A phenylalanine on one of the target's helices is the landmark of this site, flanked by acidic residues and lying near a cysteine-rich loop. The target is a 2Fe-2S ferredoxin-type domain-containing protein, and the binder is a helical miniprotein of 94 residues. All structures and binding changes here are computed predictions, not experimental observations.

Target sequence: MPRITFVSPSGTKRMVEGDIGQSVMEIARRNGVEGIIGECGGCCACATCHLYVDDEWRAAAGPPSADEADMLEFAYDRRSQSRLSCQIRLRPELDGIIVHTPDKQGT

Starting binder: GWEEKYEKIARMFRRAEEELGEEDKKIFSMFKFFKHVYHKFEELLRKLEDDGGDDEDVREERERLEKKFMRVMERMARKFEEHVEEIRRRRRLR

Here is the predicted structure of the unmutated complex.
Amino acid sequence: MPRITFVSPSGTKRMVEGDIGQSVMEIARRNGVEGIIGECGGCCACATCHLYVDDEWRAAAGPPSADEADMLEFAYDRRSQSRLSCQIRLRPELDGIIVHTPDKQGT
Amino acid sequence: GWEEKYEKIARMFRRAEEELGEEDKKIFSMFKFFKHVYHKFEELLRKLEDDGGDDEDVREERERLEKKFMRVMERMARKFEEHVEEIRRRRRLR
């Protein structure tokens, strides 16, 4: 079972197991990960699935699609590591992937 | 252009918030994010105009940004409409 580590803004780490083919957002929601709370369907239409891929894992996760990149331009606190978690599907190559949840005050 | 599309979509959000906003917190959150996207778009346009004015390269970049904003608005509107329809379907089942 591939594993995902979610790092909170305070640095708290939470490792969960996911199924191959599930999105990072679906896995986060299934496991109650704070900061990933979207009910928009994970369709590149909200900030609720925005996260940062750890620098060690960016190459393995790959670049965002054109549609995702468009949405990310307007995301809260966009960084070069920004991805929409609904657009990252778990693969064996991503076993151990580390992602950081954003700190969005008052959103 | 983008102005007409923005007004149409903004009106859709406002009407849904008035009708369903007390019933569903996601309506409010999605509209808030839509407004954030608009404000970010305006910020980016302003920076672009400050950089060059009437330069052809700036005009091309402005058109690119405007098209991107329109695509984003359309995606947000589609997902919002899907959510609103889900709420209305649940109400009919009660």

The binder's second and third helices surround that phenylalanine, F74, and reach the target's acidic D67, D70 and E73 and the loop from G38 to T48. Each candidate carries mutations in the binder and is compared with the reference, the best design so far.

The first candidate is F33V+F41Y+R71Y. Binder F33 lies against target C46, A47 and M71, F41 touches F74, and R71 forms a salt bridge with D70. Predicted engagement of the target wanes. The valine only grazes target A45 and A47, while Y41 stays on F74 and Y71 hydrogen-bonds to D67. Lost loop coverage or the lost bridge could be responsible, but the mutations cannot be separated.

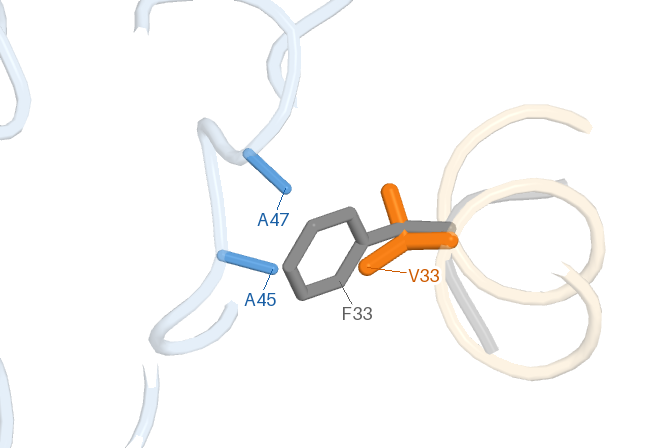
F33V near target A45 and A47, with the old binder laid onto the new pose; the old side chain is gray, the new one orange and target residues blue. In every panel, a dashed line is a polar contact in that particular model; the discussion ignores those that don't recur across predictions.

In K40R+D51E+R62K, only K40 has a steady partner on the target, F74. Modelled affinity is similar to the reference's. The arginine keeps that contact and the other two positions remain uninvolved, as one might expect of swaps that preserve charge.

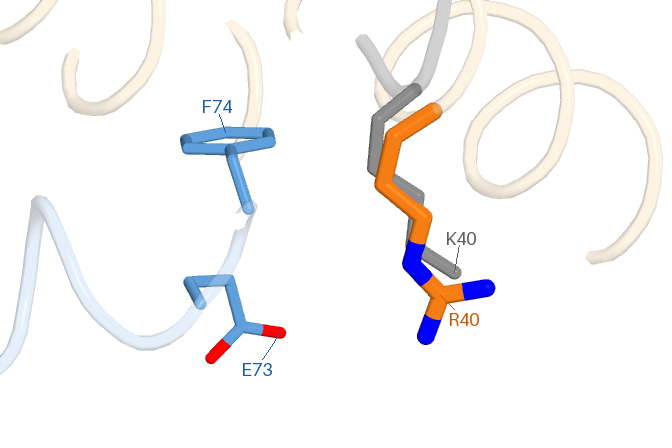
K40R beside target E73 and F74.

V37Y enlarges a valine that touches target F74. When it is introduced, predicted binding is essentially unchanged. The tyrosine also reaches target M71, but binder H36 loses its contacts with the F74 backbone and Y76, so gains and losses may cancel.

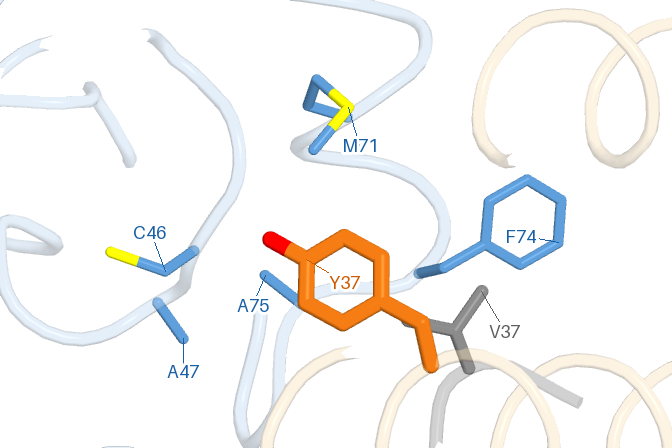
V37Y with target C46, A47, M71, F74 and A75.

F69W replaces another neighbor of target F74. Computed binding holds steady. Tryptophan meets the same ring and finds no other partner, suggesting that the extra aromatic surface is tolerated but unused.

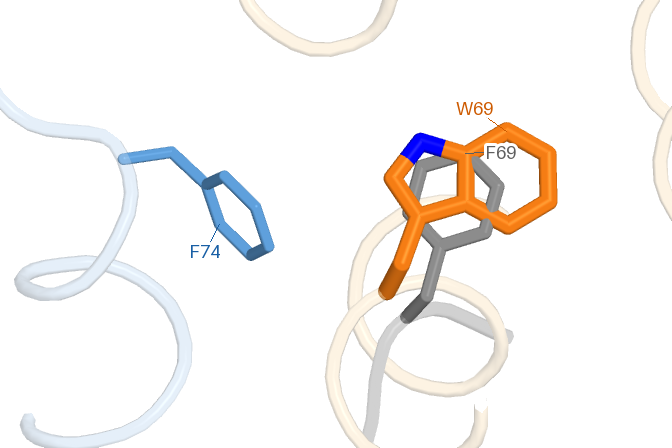
F69W beside target F74.

K26N shortens a lysine that rests on target E39 and hydrogen-bonds to its backbone. Predicted engagement persists unchanged. Asparagine keeps the hydrogen bond and binder S29 takes up contact with E39, so the lysine's length and charge seem dispensable.

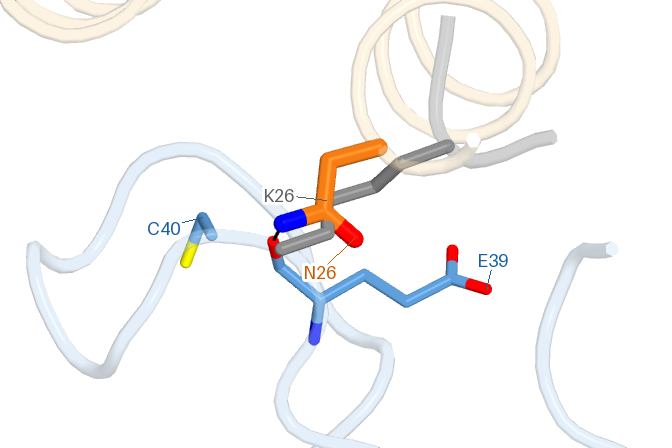
K26N near target E39 and C40.

V37A+R64K+F69A alters two residues touching target F74 and an arginine that just brushes E73. Modelled affinity is lower than the reference's. A37 still reaches F74, but A69 and K64 have no lasting target contact. Thinner hydrophobic cover around the ring is a plausible cause, though no one mutation is isolated.

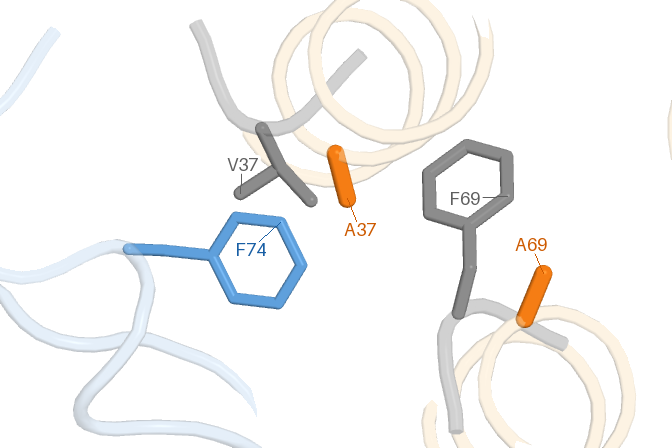
V37A and F69A around target F74.

In F41Q+L65M+K68F, binder F41 touches target F74, L65 skims it, and K68 lies along D70, E73 and F74, forming a salt bridge with E73. Predicted binding is greatly weakened. The model cannot place this binder reliably, so there are no new contacts to read. Making a neighbor of F74 polar while putting a ring among acidic residues may be a poor match on both sides.

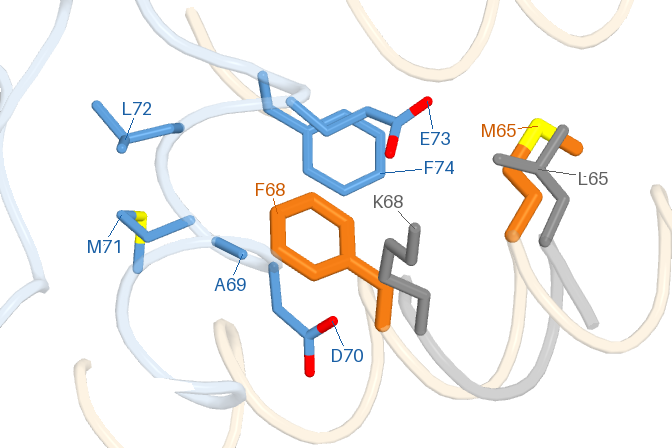
K68F and L65M near target D70, E73 and F74, with the variant laid onto the earlier design's pose.

M76L changes a binder methionine that only grazes target A45 and M71. Computed binding is steady. Leucine sits more fully against both, yet the added hydrophobic contact apparently buys little.

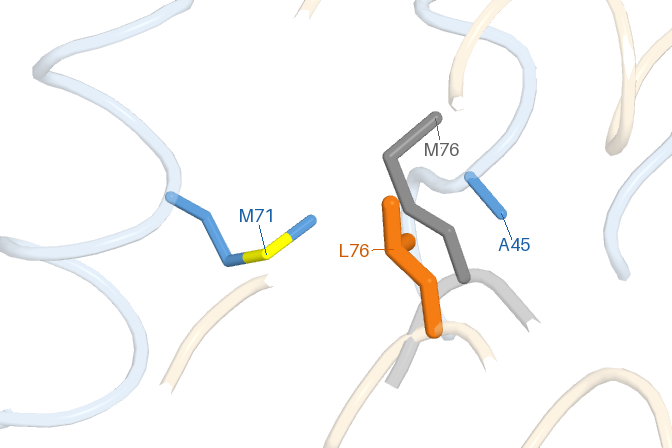
M76L with target A45 and M71.

M76Q puts an amide in place of that same loosely engaged methionine. Predicted engagement intensifies, and this candidate becomes the reference. Glutamine lies against target A45 and hydrogen-bonds to its backbone. Since leucine offered contact without benefit, the likely advantage is satisfying a polar main-chain group, although contacts also shift elsewhere, with binder H36 moving to target G106.

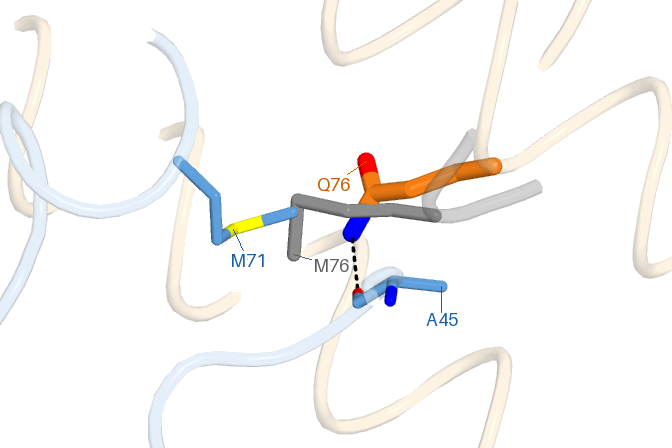
M76Q with target A45 and M71.

R71N removes the arginine that pairs with target D70. Modelled affinity is similar to that of the new reference. Asparagine hydrogen-bonds to D70, and binder K68 switches its salt bridge from E73 to D70. The acidic patch seems able to trade partners.

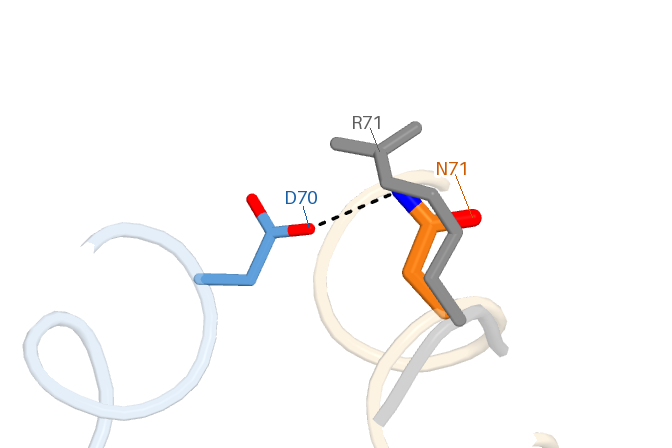
R71N beside target D70.

In V37Q+R75A+K79P, binder V37 touches target F74 and K79 touches C43, while R75 bridges to D67 and hydrogen-bonds to the backbone of C43 and C44. With these mutations, predicted binding is weakened. Q37 and P79 keep their neighbors, but A75 merely brushes target M71. Losing the arginine's network is an obvious suspect, though proline may also disturb the helix and glutamine may suit F74 poorly.

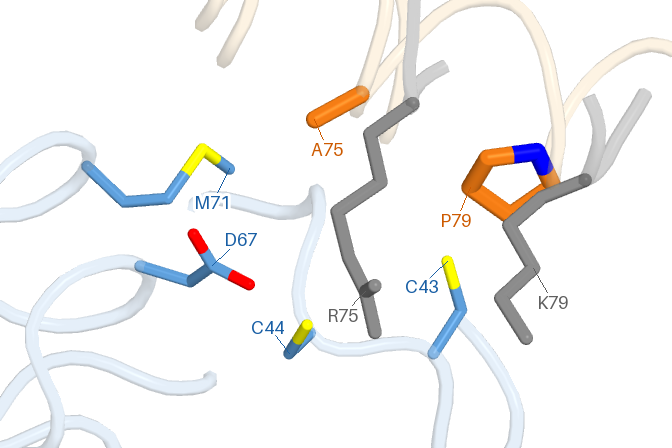
R75A and K79P with target C43, C44, D67 and M71.

F33G+F41L+V72H changes F33, now against target C46 and T48, F41 on F74, and V72, which spans D70, M71 and F74. Computed binding is lower. Glycine hardly reaches the loop, L41 stays on F74, and H72 leaves the ring to hydrogen-bond to the target's A45 backbone. Binder L65 and K68 also lose F74, so the new bond probably cannot repay the lost packing.

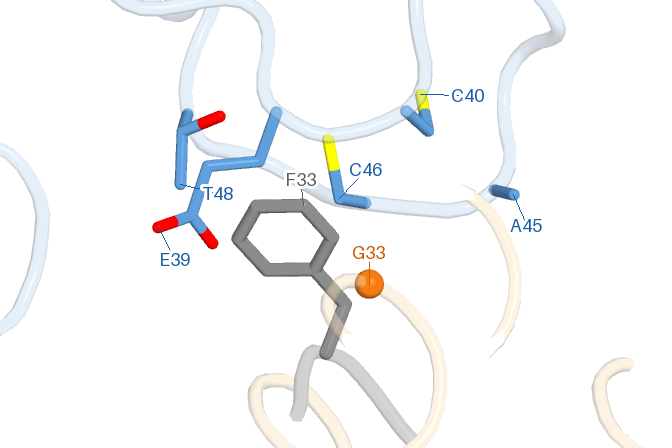
F33G near target E39, C40, A45, C46 and T48.

K68N replaces the lysine that runs along target D70, E73 and F74 and pairs with E73. Predicted engagement persists unchanged. Asparagine still touches D70 and F74 and hydrogen-bonds to E73, which appears to be an adequate substitute for the salt bridge.

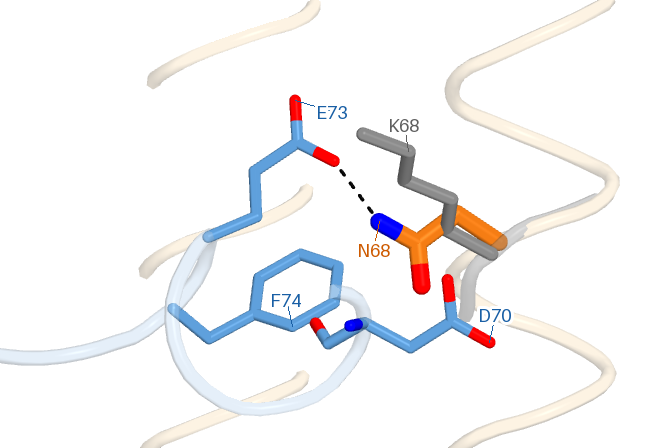
K68N with target D70, E73 and F74.

H36F replaces a histidine that touches target G106 and hydrogen-bonds to its backbone. Modelled affinity is higher, making this the reference, with Q76 retained. Phenylalanine gives up the hydrogen bond and lies against target G106 and T107. A nonpolar ring may be cheaper to bury here, though the contacts alone say little about the gain.

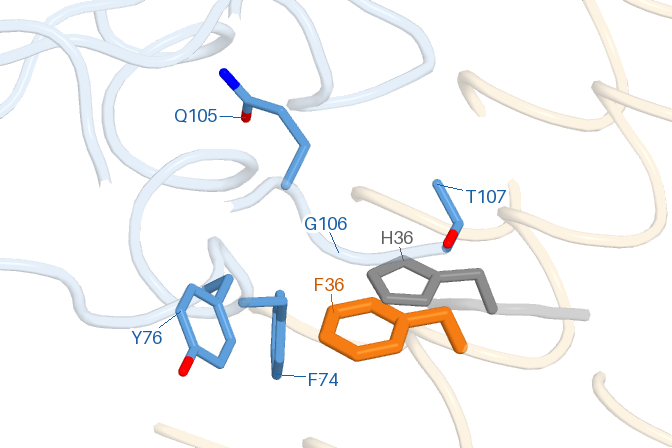
H36F with target F74, Y76, Q105, G106 and T107.

In K32R+F33E+K40R, binder K32 pairs with target E39 and touches T107, F33 covers A45 through T48 and M71, and K40 rests on F74. Predicted binding is improved, and all three mutations join the reference. R32 keeps the salt bridge, E33 hydrogen-bonds to target T48 and the A47 backbone, and R40 bonds to the backbone of F74 and A75. Binder F36 shifts onto target A47 and T48. A carboxylate suits a loop offering amide and hydroxyl donors, and F36 may replace some of the lost aromatic cover. K40R made no evident difference in its earlier combination, but the credit here remains shared.

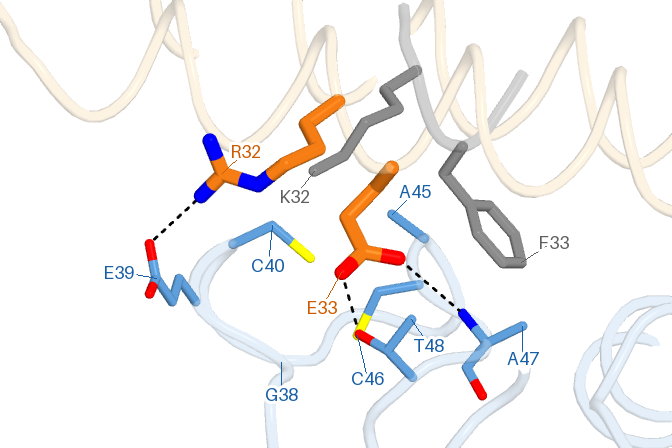
F33E and K32R with target G38, E39, C40, A45, C46, A47 and T48.

K68H revisits the lysine that touches target F74 and bridges to E73. Computed binding is lower. Histidine still touches both, but its hydrogen bond goes to D70, and binder L65 loses E73. Asparagine was tolerated in an earlier reference, so charge alone is an unlikely explanation; keeping a polar bond to E73 may matter more.

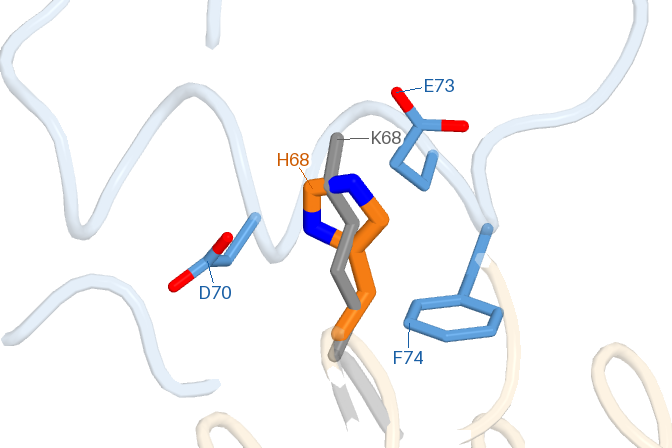
K68H with target D70, E73 and F74.

R40Y replaces the arginine that lies on target F74 and bonds to the backbone of F74 and A75. Predicted engagement wanes sharply. Tyrosine touches target F74, A75 and Y76 but makes neither bond, and binder E33 loses its bond to the A47 backbone. Lysine served here without those bonds in earlier designs, so the rigid ring or the missing charge probably adds to the cost.

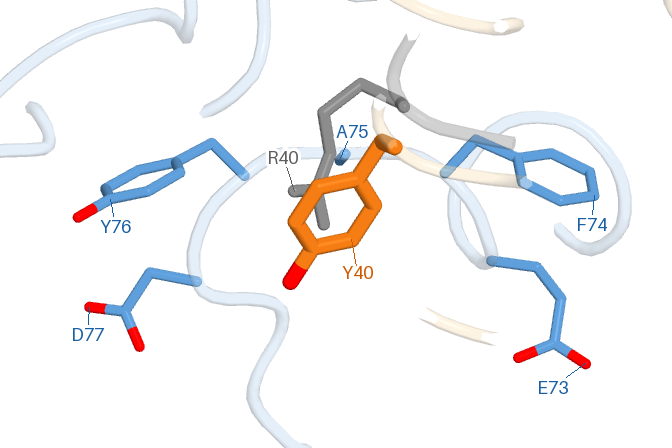
R40Y with target E73, F74, A75, Y76 and D77.

E33Q+F69Y+Q76L changes binder E33, bonded to target A47 and T48, F69 on F74, and Q76, bonded to the A45 backbone. Modelled affinity is lower than the reference's. Y69 stays on F74, but Q33 touches only target C43 and L76 only M71. Losing these hydrogen bonds to the loop is the likely cause, consistent with the earlier comparison of leucine and glutamine at binder position 76.

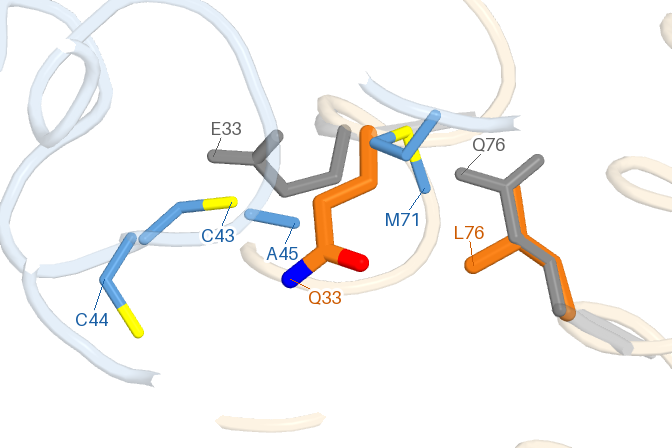
E33Q and Q76L with target C43, C44, A45 and M71, with the old binder laid onto the new pose.

The best design overall is therefore the starting binder with K32R+F33E+H36F+K40R+M76Q. It is predicted to bind far better than the start, and its interface is modelled with confidence.

Final binder: GWEEKYEKIARMFRRAEEELGEEDKKIFSMFREFKFVYHRFEELLRKLEDDGGDDEDVREERERLEKKFMRVMERQARKFEEHVEEIRRRRRLR

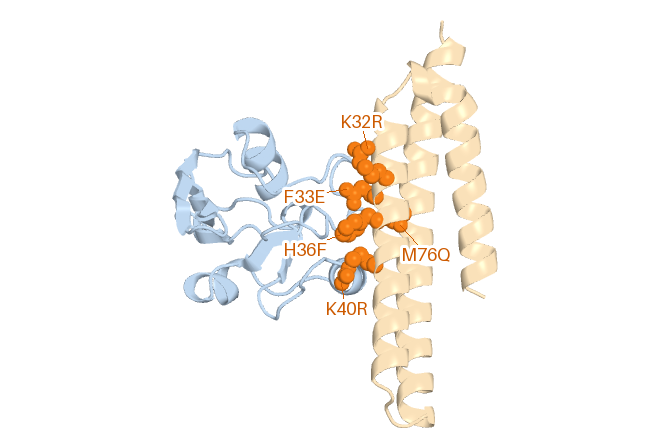
The whole final complex, with the target pale blue, the binder pale orange and side chains that differ from the start as orange spheres.

For this target, the predictions favor a largely hydrophobic socket around F74, built from binder V37, F41, L44, L65, F69 and V72. Larger aromatics at 37 and 69 are tolerated without benefit, while combinations that shrink the lining or make it polar fare worse.

Along the target's cysteine-rich loop, they favor polar side chains that reach the backbone: binder Q76 to A45, E33 to A47 and the T48 side chain, and R75 to C43 while it also pairs with D67. Phenylalanine at binder 36 supplies nonpolar cover alongside. The gains at 76 and 36 are the best supported, because each was made alone.

At the rim, the predictions favor flexible, basic or polar side chains: binder R40 at the backbone of target F74 and A75, R32 facing E39, and K68 and R71 facing E73 and D70, where either can be asparagine. They argue against tyrosine at binder 40 and histidine at 68 and, less certainly, against phenylalanine at 68, small residues at 33, or stripping R75 while placing proline at 79.